# Changing a minibinder against RsfS

The target was ribosomal silencing factor RsfS from Caldisericota bacterium.

Target sequence: MEKDYKKLVRIAARNLYNKQAENVFIYDVRNVSPFFDWVLVATGKNETHLRALLESLVEEMEKNFLSPHHIEGEEGKRWVVIDYKGFVVHIFLPEVRRYYEFDRIFEGMKKLRFVYRK

Starting minibinder: MSEQEELLERYAEKAEEAYEILQQLEKQPGGGQKDKEYREAESEFYKLMTIVFILEAAIERREKSQ

Folding the sequences together gives this model.
């Protein structure tokens, strides 16, 4: 069956947002990336929170029948990448996200909304 | 040099630094804590290279659309 990665990445983003992740954005990279359609980025307040975010995200996506293809950085708890094939999730500590200037990579790219407040 | 090209250069430099750490650790016998340090450096290198690939693709598409 073909997966709806747009729907799934929005579910992932809402999960992270509801678990108090900071600066949660979905970047639309369909026009530039040959690998995936969406980049979801979030910030955990500290290492303990980042671990909780990762565990919560994996649990939620399993309920939607989506398991990680690959996880990087799980031991370090500073910058974790979760590859779901159609989208990728990056969870950073605040200082790490700032150090890499991660959001600047996607300058000029559109964001996908995932909350119903606008 | 565009901002994406500047970012690519910075990420590539960081990736090279991470790779040098891996080379230093490979000169030492593996085991215990060093296995952990090696895996952490390897993970860092992988993550940085993923960003390098995104930036390279973005720059290539921009250039082709001109």
């Amino acid at each position: 069956m073909e997966k709806d990665y747009k729907k799934l990445v929005r579910i992932a983003a809402r999960n992270l947002y509801n678990k108090q992740a900071e600066n949660v954005f979905i970047y639309d990279v369909r026009n530039v990336s040959p690998f995936f359609d969406w980049v979801l980025v979030a910030t955990g307040k500290n290492e303990t929170h980042l671990r909780a975010l990762l565990e919560s995200l994996v649990e939620e996506m399993e309920k939607n029948f989506l398991s990680p293809h690959h996880i990087e950085g799980e031991e370090g708890k500073r910058w974790v990448v979760i590859d779901y094939k159609g989208f990728v999730v990056h969870i950073f500590l605040p200082e790490v996200r700032r150090y890499y200037e991660f959001d600047r990579i996607f300058e000029g790219m559109k964001k996908l909304r995932f909350v119903y407040r606008k | 040099m565009s901002e994406q090209e500047e970012l690519l250069e910075r990420y590539a430099e960081k990736a090279e630094e991470a790779y040098e750490i891996l080379q230093q650790l490979e000169k030492q016998p593996g085991g215990g804590q060093k296995d952990k340090e090696y895996r952490e450096a390897e993970s860092e290198f992988y993550k940085l290279m993923t960003i390098v690939f995104i930036l390279e693709a973005a720059i290539e598409r921009r250039e082709k659309s001109q």

Every structure and binding outcome here was computed, not measured.

## Round 1: I51M

I51M left predicted affinity about the same. In the binder's second helix, I51 had rested against target W79, F102 and I105. The methionine variant could not be placed reliably, so its contacts were unknown. The starting design remained the baseline.

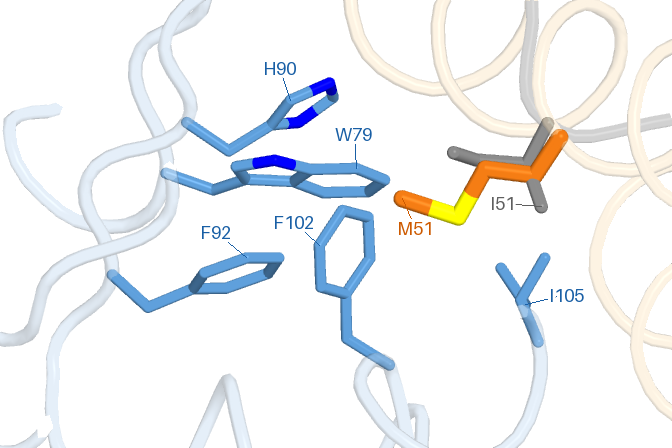
I51M near target W79, F102 and I105, with the old side chain gray, the new one orange and target residues blue. In every panel, a dashed line is a polar contact in that particular model; the discussion ignores those that don't recur across predictions.

## Round 2: A58I

With A58I, predicted affinity rose sharply. The small alanine, late in the second helix, had only grazed target V32. Isoleucine packed against both V32 and M109, probably filling spare room between hydrophobic side chains. This design became the baseline.

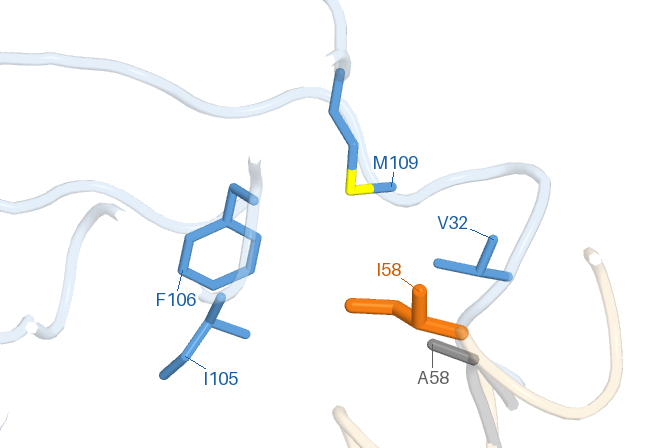
A58I beside target V32 and M109.

## Round 3: S43Y

S43Y made a far poorer predicted binder and was dropped. The second-helix serine had hydrogen-bonded to target E72 and the backbone of G73. No dependable binding arrangement emerged with tyrosine, whose ring may have been too bulky for this close polar contact.

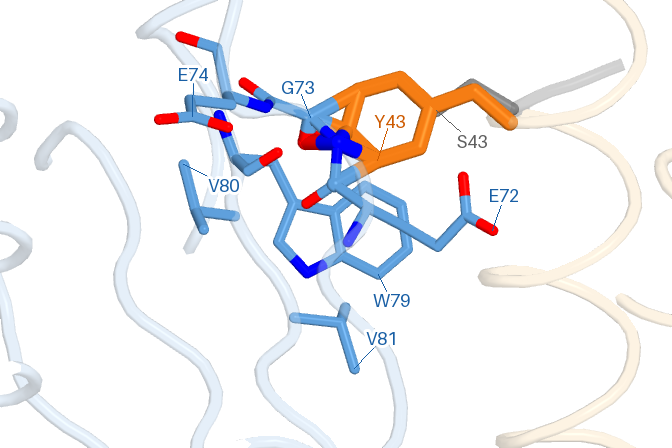
S43Y near target E72 and G73.

## Round 4: E6D+K47Y+L55V

Computed binding went down steeply with E6D+K47Y+L55V. The binder's first-helix E6 had formed a salt bridge with target R104. In the second helix, K47 had lain against target E72, W79 and V81, and L55 against I105. Shorter side chains might have lost reach, or tyrosine might have crowded the interface, but the uncertain model identified no culprit. None was kept.

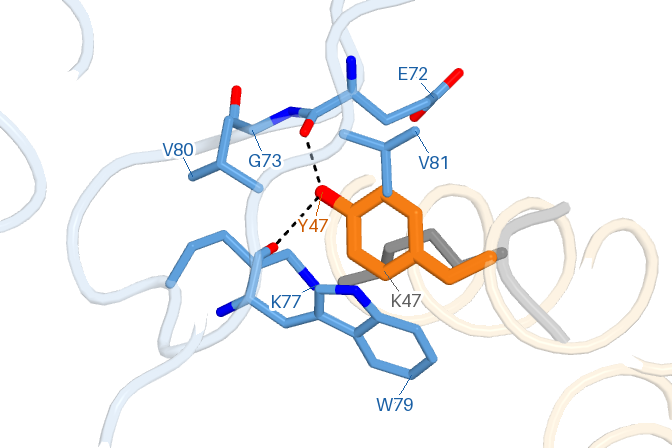
K47Y near target E72, W79 and V81.

## Round 5: E3L+K47I+I51M

E3L+K47I+I51M made little difference to predicted affinity, and the baseline stood. The binder's first-helix L3 still touched target R104 but lost the salt bridge. Its I47 retained lysine's packing partners without the hydrogen bond to target W79's backbone, while M51 kept target W79 and F102 but lost I105. Opposing effects could have cancelled.

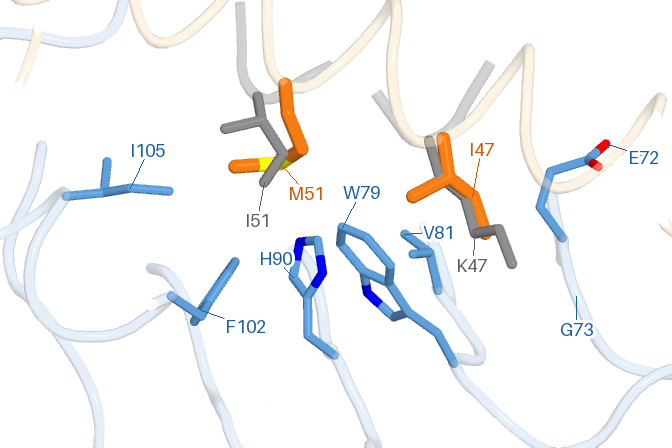
K47I and I51M near target E72, W79, V81, F102 and I105.

## Round 6: R10L

Computed binding held steady with R10L, which was not retained. The first-helix arginine had paired with target E101, whereas leucine merely brushed Y99 and Y100. That salt bridge apparently offered little net benefit.

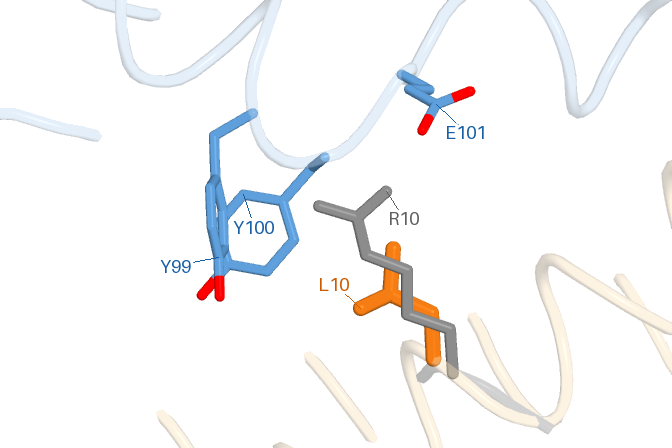
R10L near target Y99, Y100 and E101.

## Round 7: E3A+I51H+I54Y

E3A+I51H+I54Y was expected to be a much weaker binder and was discarded. Alanine removed the charge that had paired with target R104. Histidine brought polarity to the position facing target W79, F102 and I105, and tyrosine enlarged the second-helix residue against target F36. Disrupted hydrophobic packing was plausible, but the complex was too uncertain to show it, and no change was tested alone.

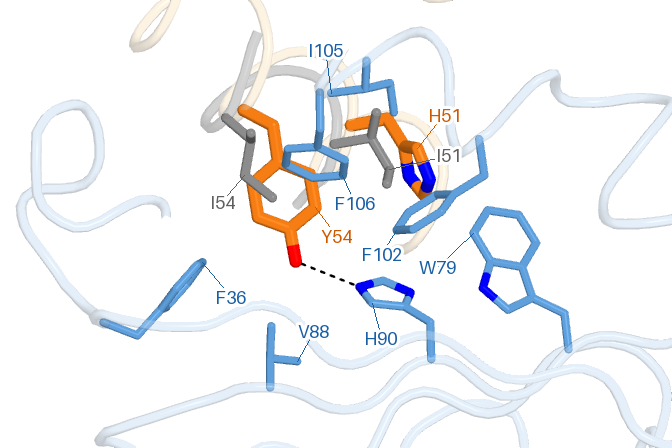
I54Y and I51H near target F36, W79, F102 and I105.

## Round 8: K14F

K14F produced a better predicted binder and was carried forward. The first-helix lysine had touched and hydrogen-bonded to target Y99. Phenylalanine gave up that bond and packed against both Y99 and Y100, suggesting that these tyrosines suited an aromatic partner.

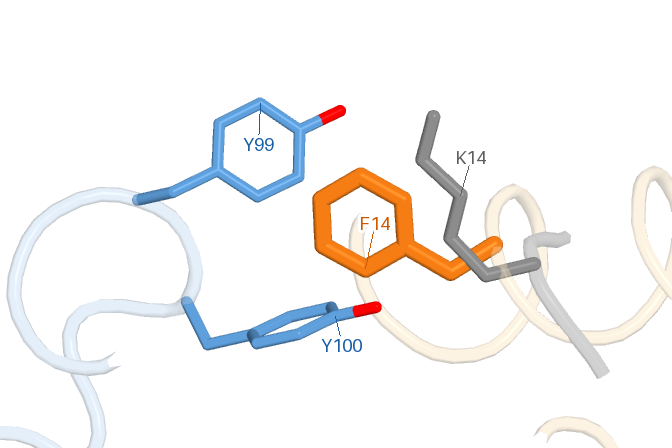
K14F beside target Y99 and Y100.

## Round 9: L7A+R10P+I58Y

Predicted affinity fell a long way with L7A+R10P+I58Y, so the baseline stayed. The binder's first-helix A7 hardly reached target R104 and I105, which leucine had covered. Its P10 lost arginine's bonds to target E101 and the Y99 backbone, and may have distorted the helix. Its Y58 added target S33 and F106 to V32 and M109, but those extra contacts did not rescue the combination.

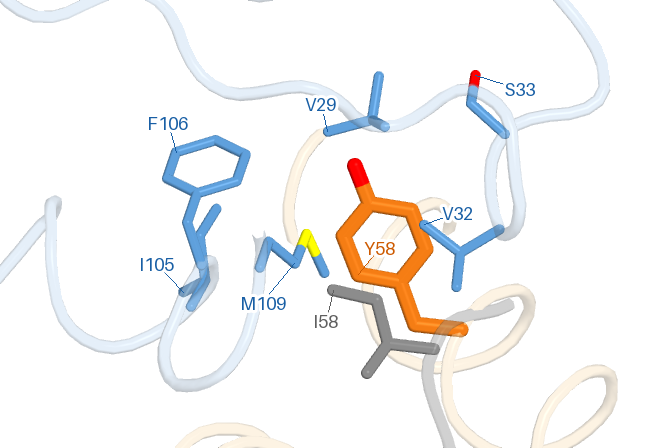
I58Y near target V32, S33, F106 and M109.

## Round 10: K64A

K64A left computed binding essentially unchanged and was not adopted. Neither side chain, near the end of the second helix, made lasting contact with the target, which likely explained the indifference.

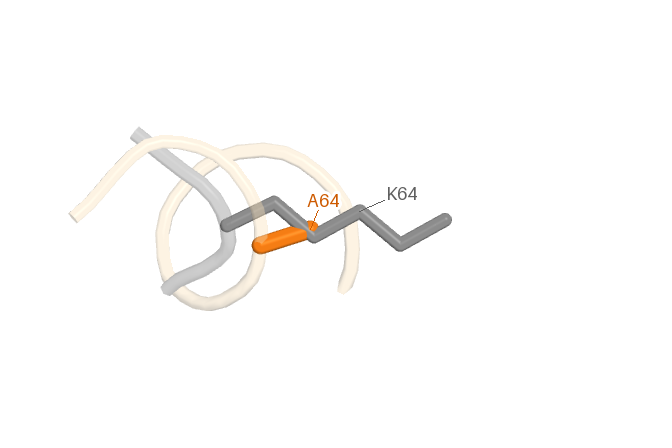
K64A, with no target residue close enough to be drawn.

## Round 11: E44K

The E44K variant was predicted to bind about as well as the baseline, which stood. The second-helix glutamate had hydrogen-bonded to target Y100, while lysine made only glancing contact. Neither the bond nor the negative charge seemed essential.

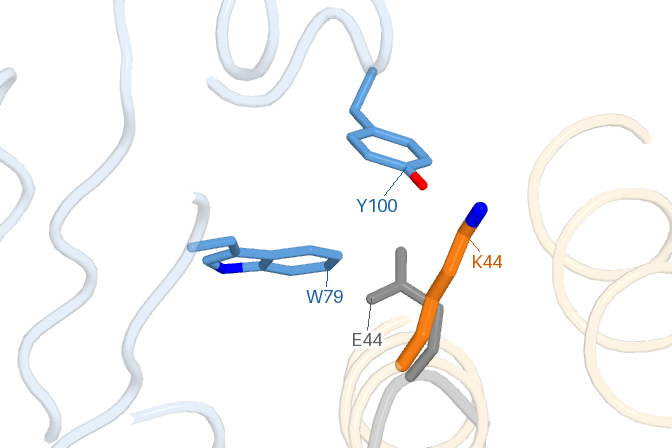
E44K near target W79 and Y100.

## Round 12: E44L

Computed binding went up with E44L, giving a new baseline. Like lysine, leucine gave up the hydrogen bond to target Y100, but it also packed against W79. Hydrophobic contact with the tryptophan ring probably served this position better than either charge.

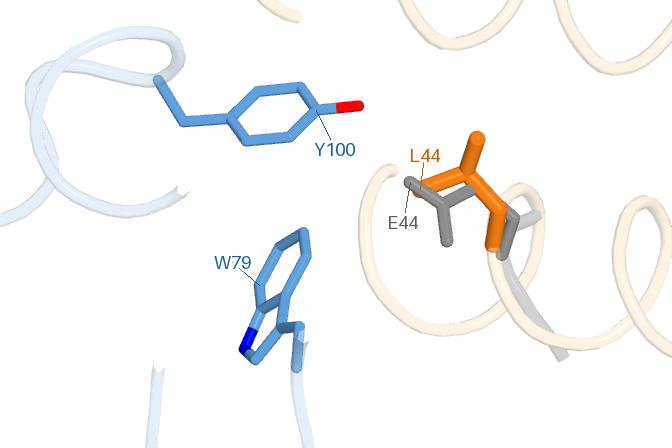
E44L beside target W79 and Y100.

## Round 13: E40I+K47I+R61V

E40I+K47I+R61V was expected to be a stronger binder, and all three second-helix changes were kept. The binder's E40 had sat near the like-charged target E75, and isoleucine replaced that likely repulsion with packing on E75 and G76. Binder I47 stayed against target E72, W79 and V81, and V61 against target V32, though both lost hydrogen bonds to the target backbone. Relieving repulsion may have helped, but the gain belonged to the set.

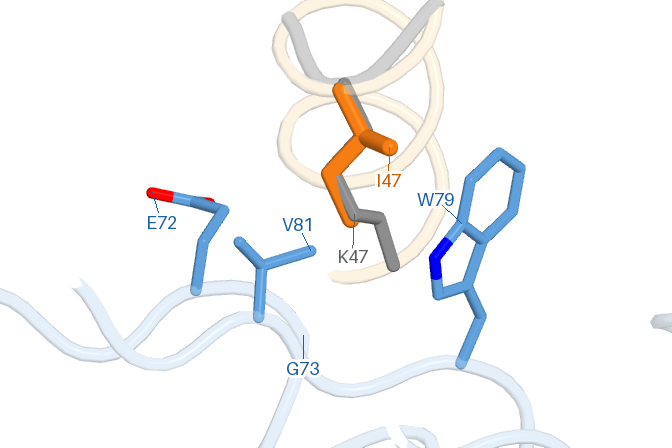
K47I beside target E72, W79 and V81.

## Round 14: E3L

On its own, E3L barely moved predicted affinity and was set aside. Leucine touched target R104 and E107, but the salt bridges to R104 from binder positions 3 and 6 both disappeared. Packing may have compensated, or those bridges may have contributed little.

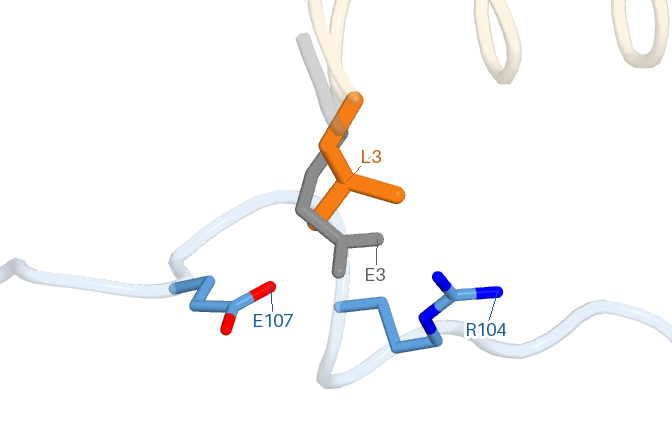
E3L near target R104 and E107.

## Round 15: E3D

Predicted affinity also stayed level with E3D, and the baseline kept its glutamate. The shorter aspartate preserved the salt bridge to target R104 but lay near the like-charged E107. Together with leucine, it suggested a tolerant position.

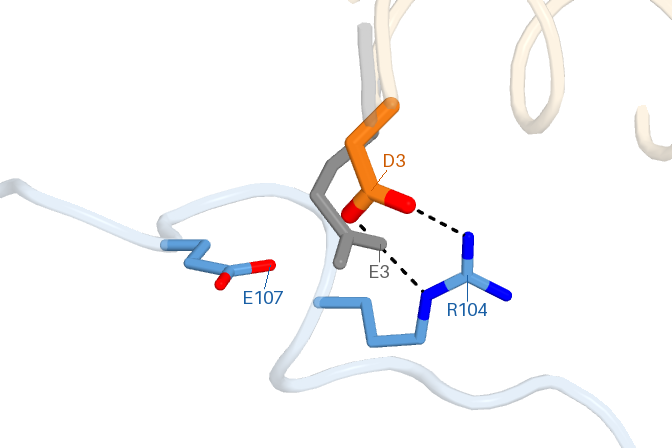
E3D near target R104 and E107.

## Round 16: G32P+L48I+I54L

Predicted affinity rose with G32P+L48I+I54L, and these second-helix changes were retained. Binder position 32 had no persistent target contact before or after, so any effect of proline was presumably indirect. Binder I48 kept target Y100 but lost W79. Binder L54 reached target F35 and F106 as well as F36. This broader aromatic contact could explain the gain, though it was never isolated.

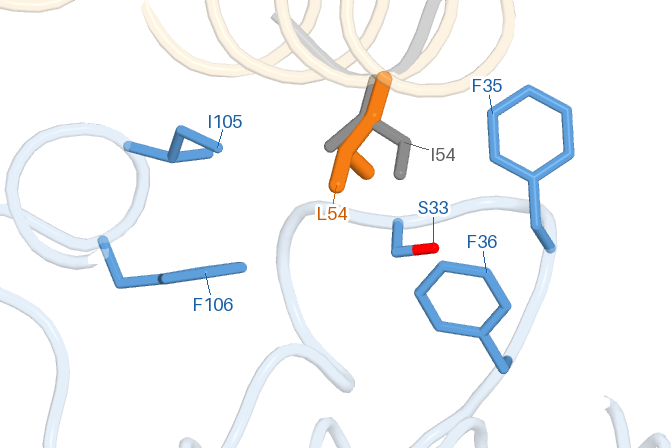
I54L beside target F35, F36 and F106.

## The resulting design

The best design combined K14F+G32P+E40I+E44L+K47I+L48I+I54L+A58I+R61V. It was a far better predicted binder than the start, with a confidently modelled interface.

Final sequence: MSEQEELLERYAEFAEEAYEILQQLEKQPGGPQKDKEYRIAESLFYIIMTIVFLLEAIIEVREKSQ

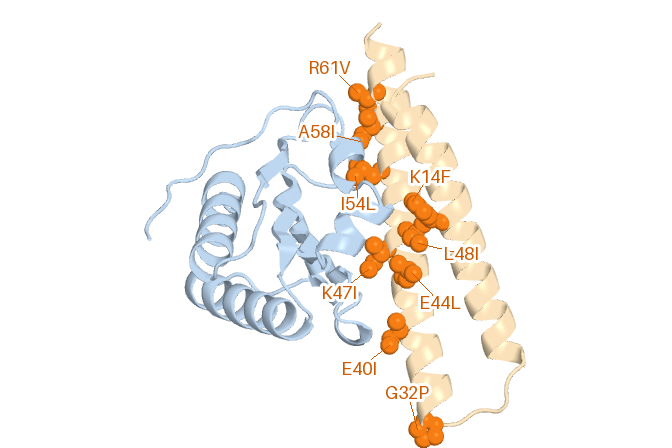
The final complex, with the target pale blue, the binder pale orange and side chains that differ from the start as orange spheres.

## What RsfS wants from a binder

The predictions favored hydrophobic coverage, mostly from the binder's second helix. The clearest single gains came from isoleucine at binder position 58 against target V32 and M109, leucine at 44 against target W79, and phenylalanine at 14 against target Y99 and Y100.

Medium-sized aliphatic side chains carried much of the remaining interface, although their individual contributions were unresolved. Binder I47, I48 and I51 covered the target surface around W79, V81, Y100 and I105. Binder L54 met target F35, F36 and F106, while binder L7 and L55 met target I105. Binder I40 lay against target E75, and binder V61 against target V32.

Among polar contacts, the predictions favored keeping the small binder S43 beside target E72. Salt bridges from binder positions 3 and 10 could be surrendered at little predicted cost, and position 64 tolerated alanine.

The clearest thing to avoid was tyrosine at binder position 43. Tyrosine at 47, 54 or 58, histidine at 51, proline at 10 and shortened side chains at 6, 7 or 55 also warranted caution, but each appeared only within a combination that lowered predicted affinity.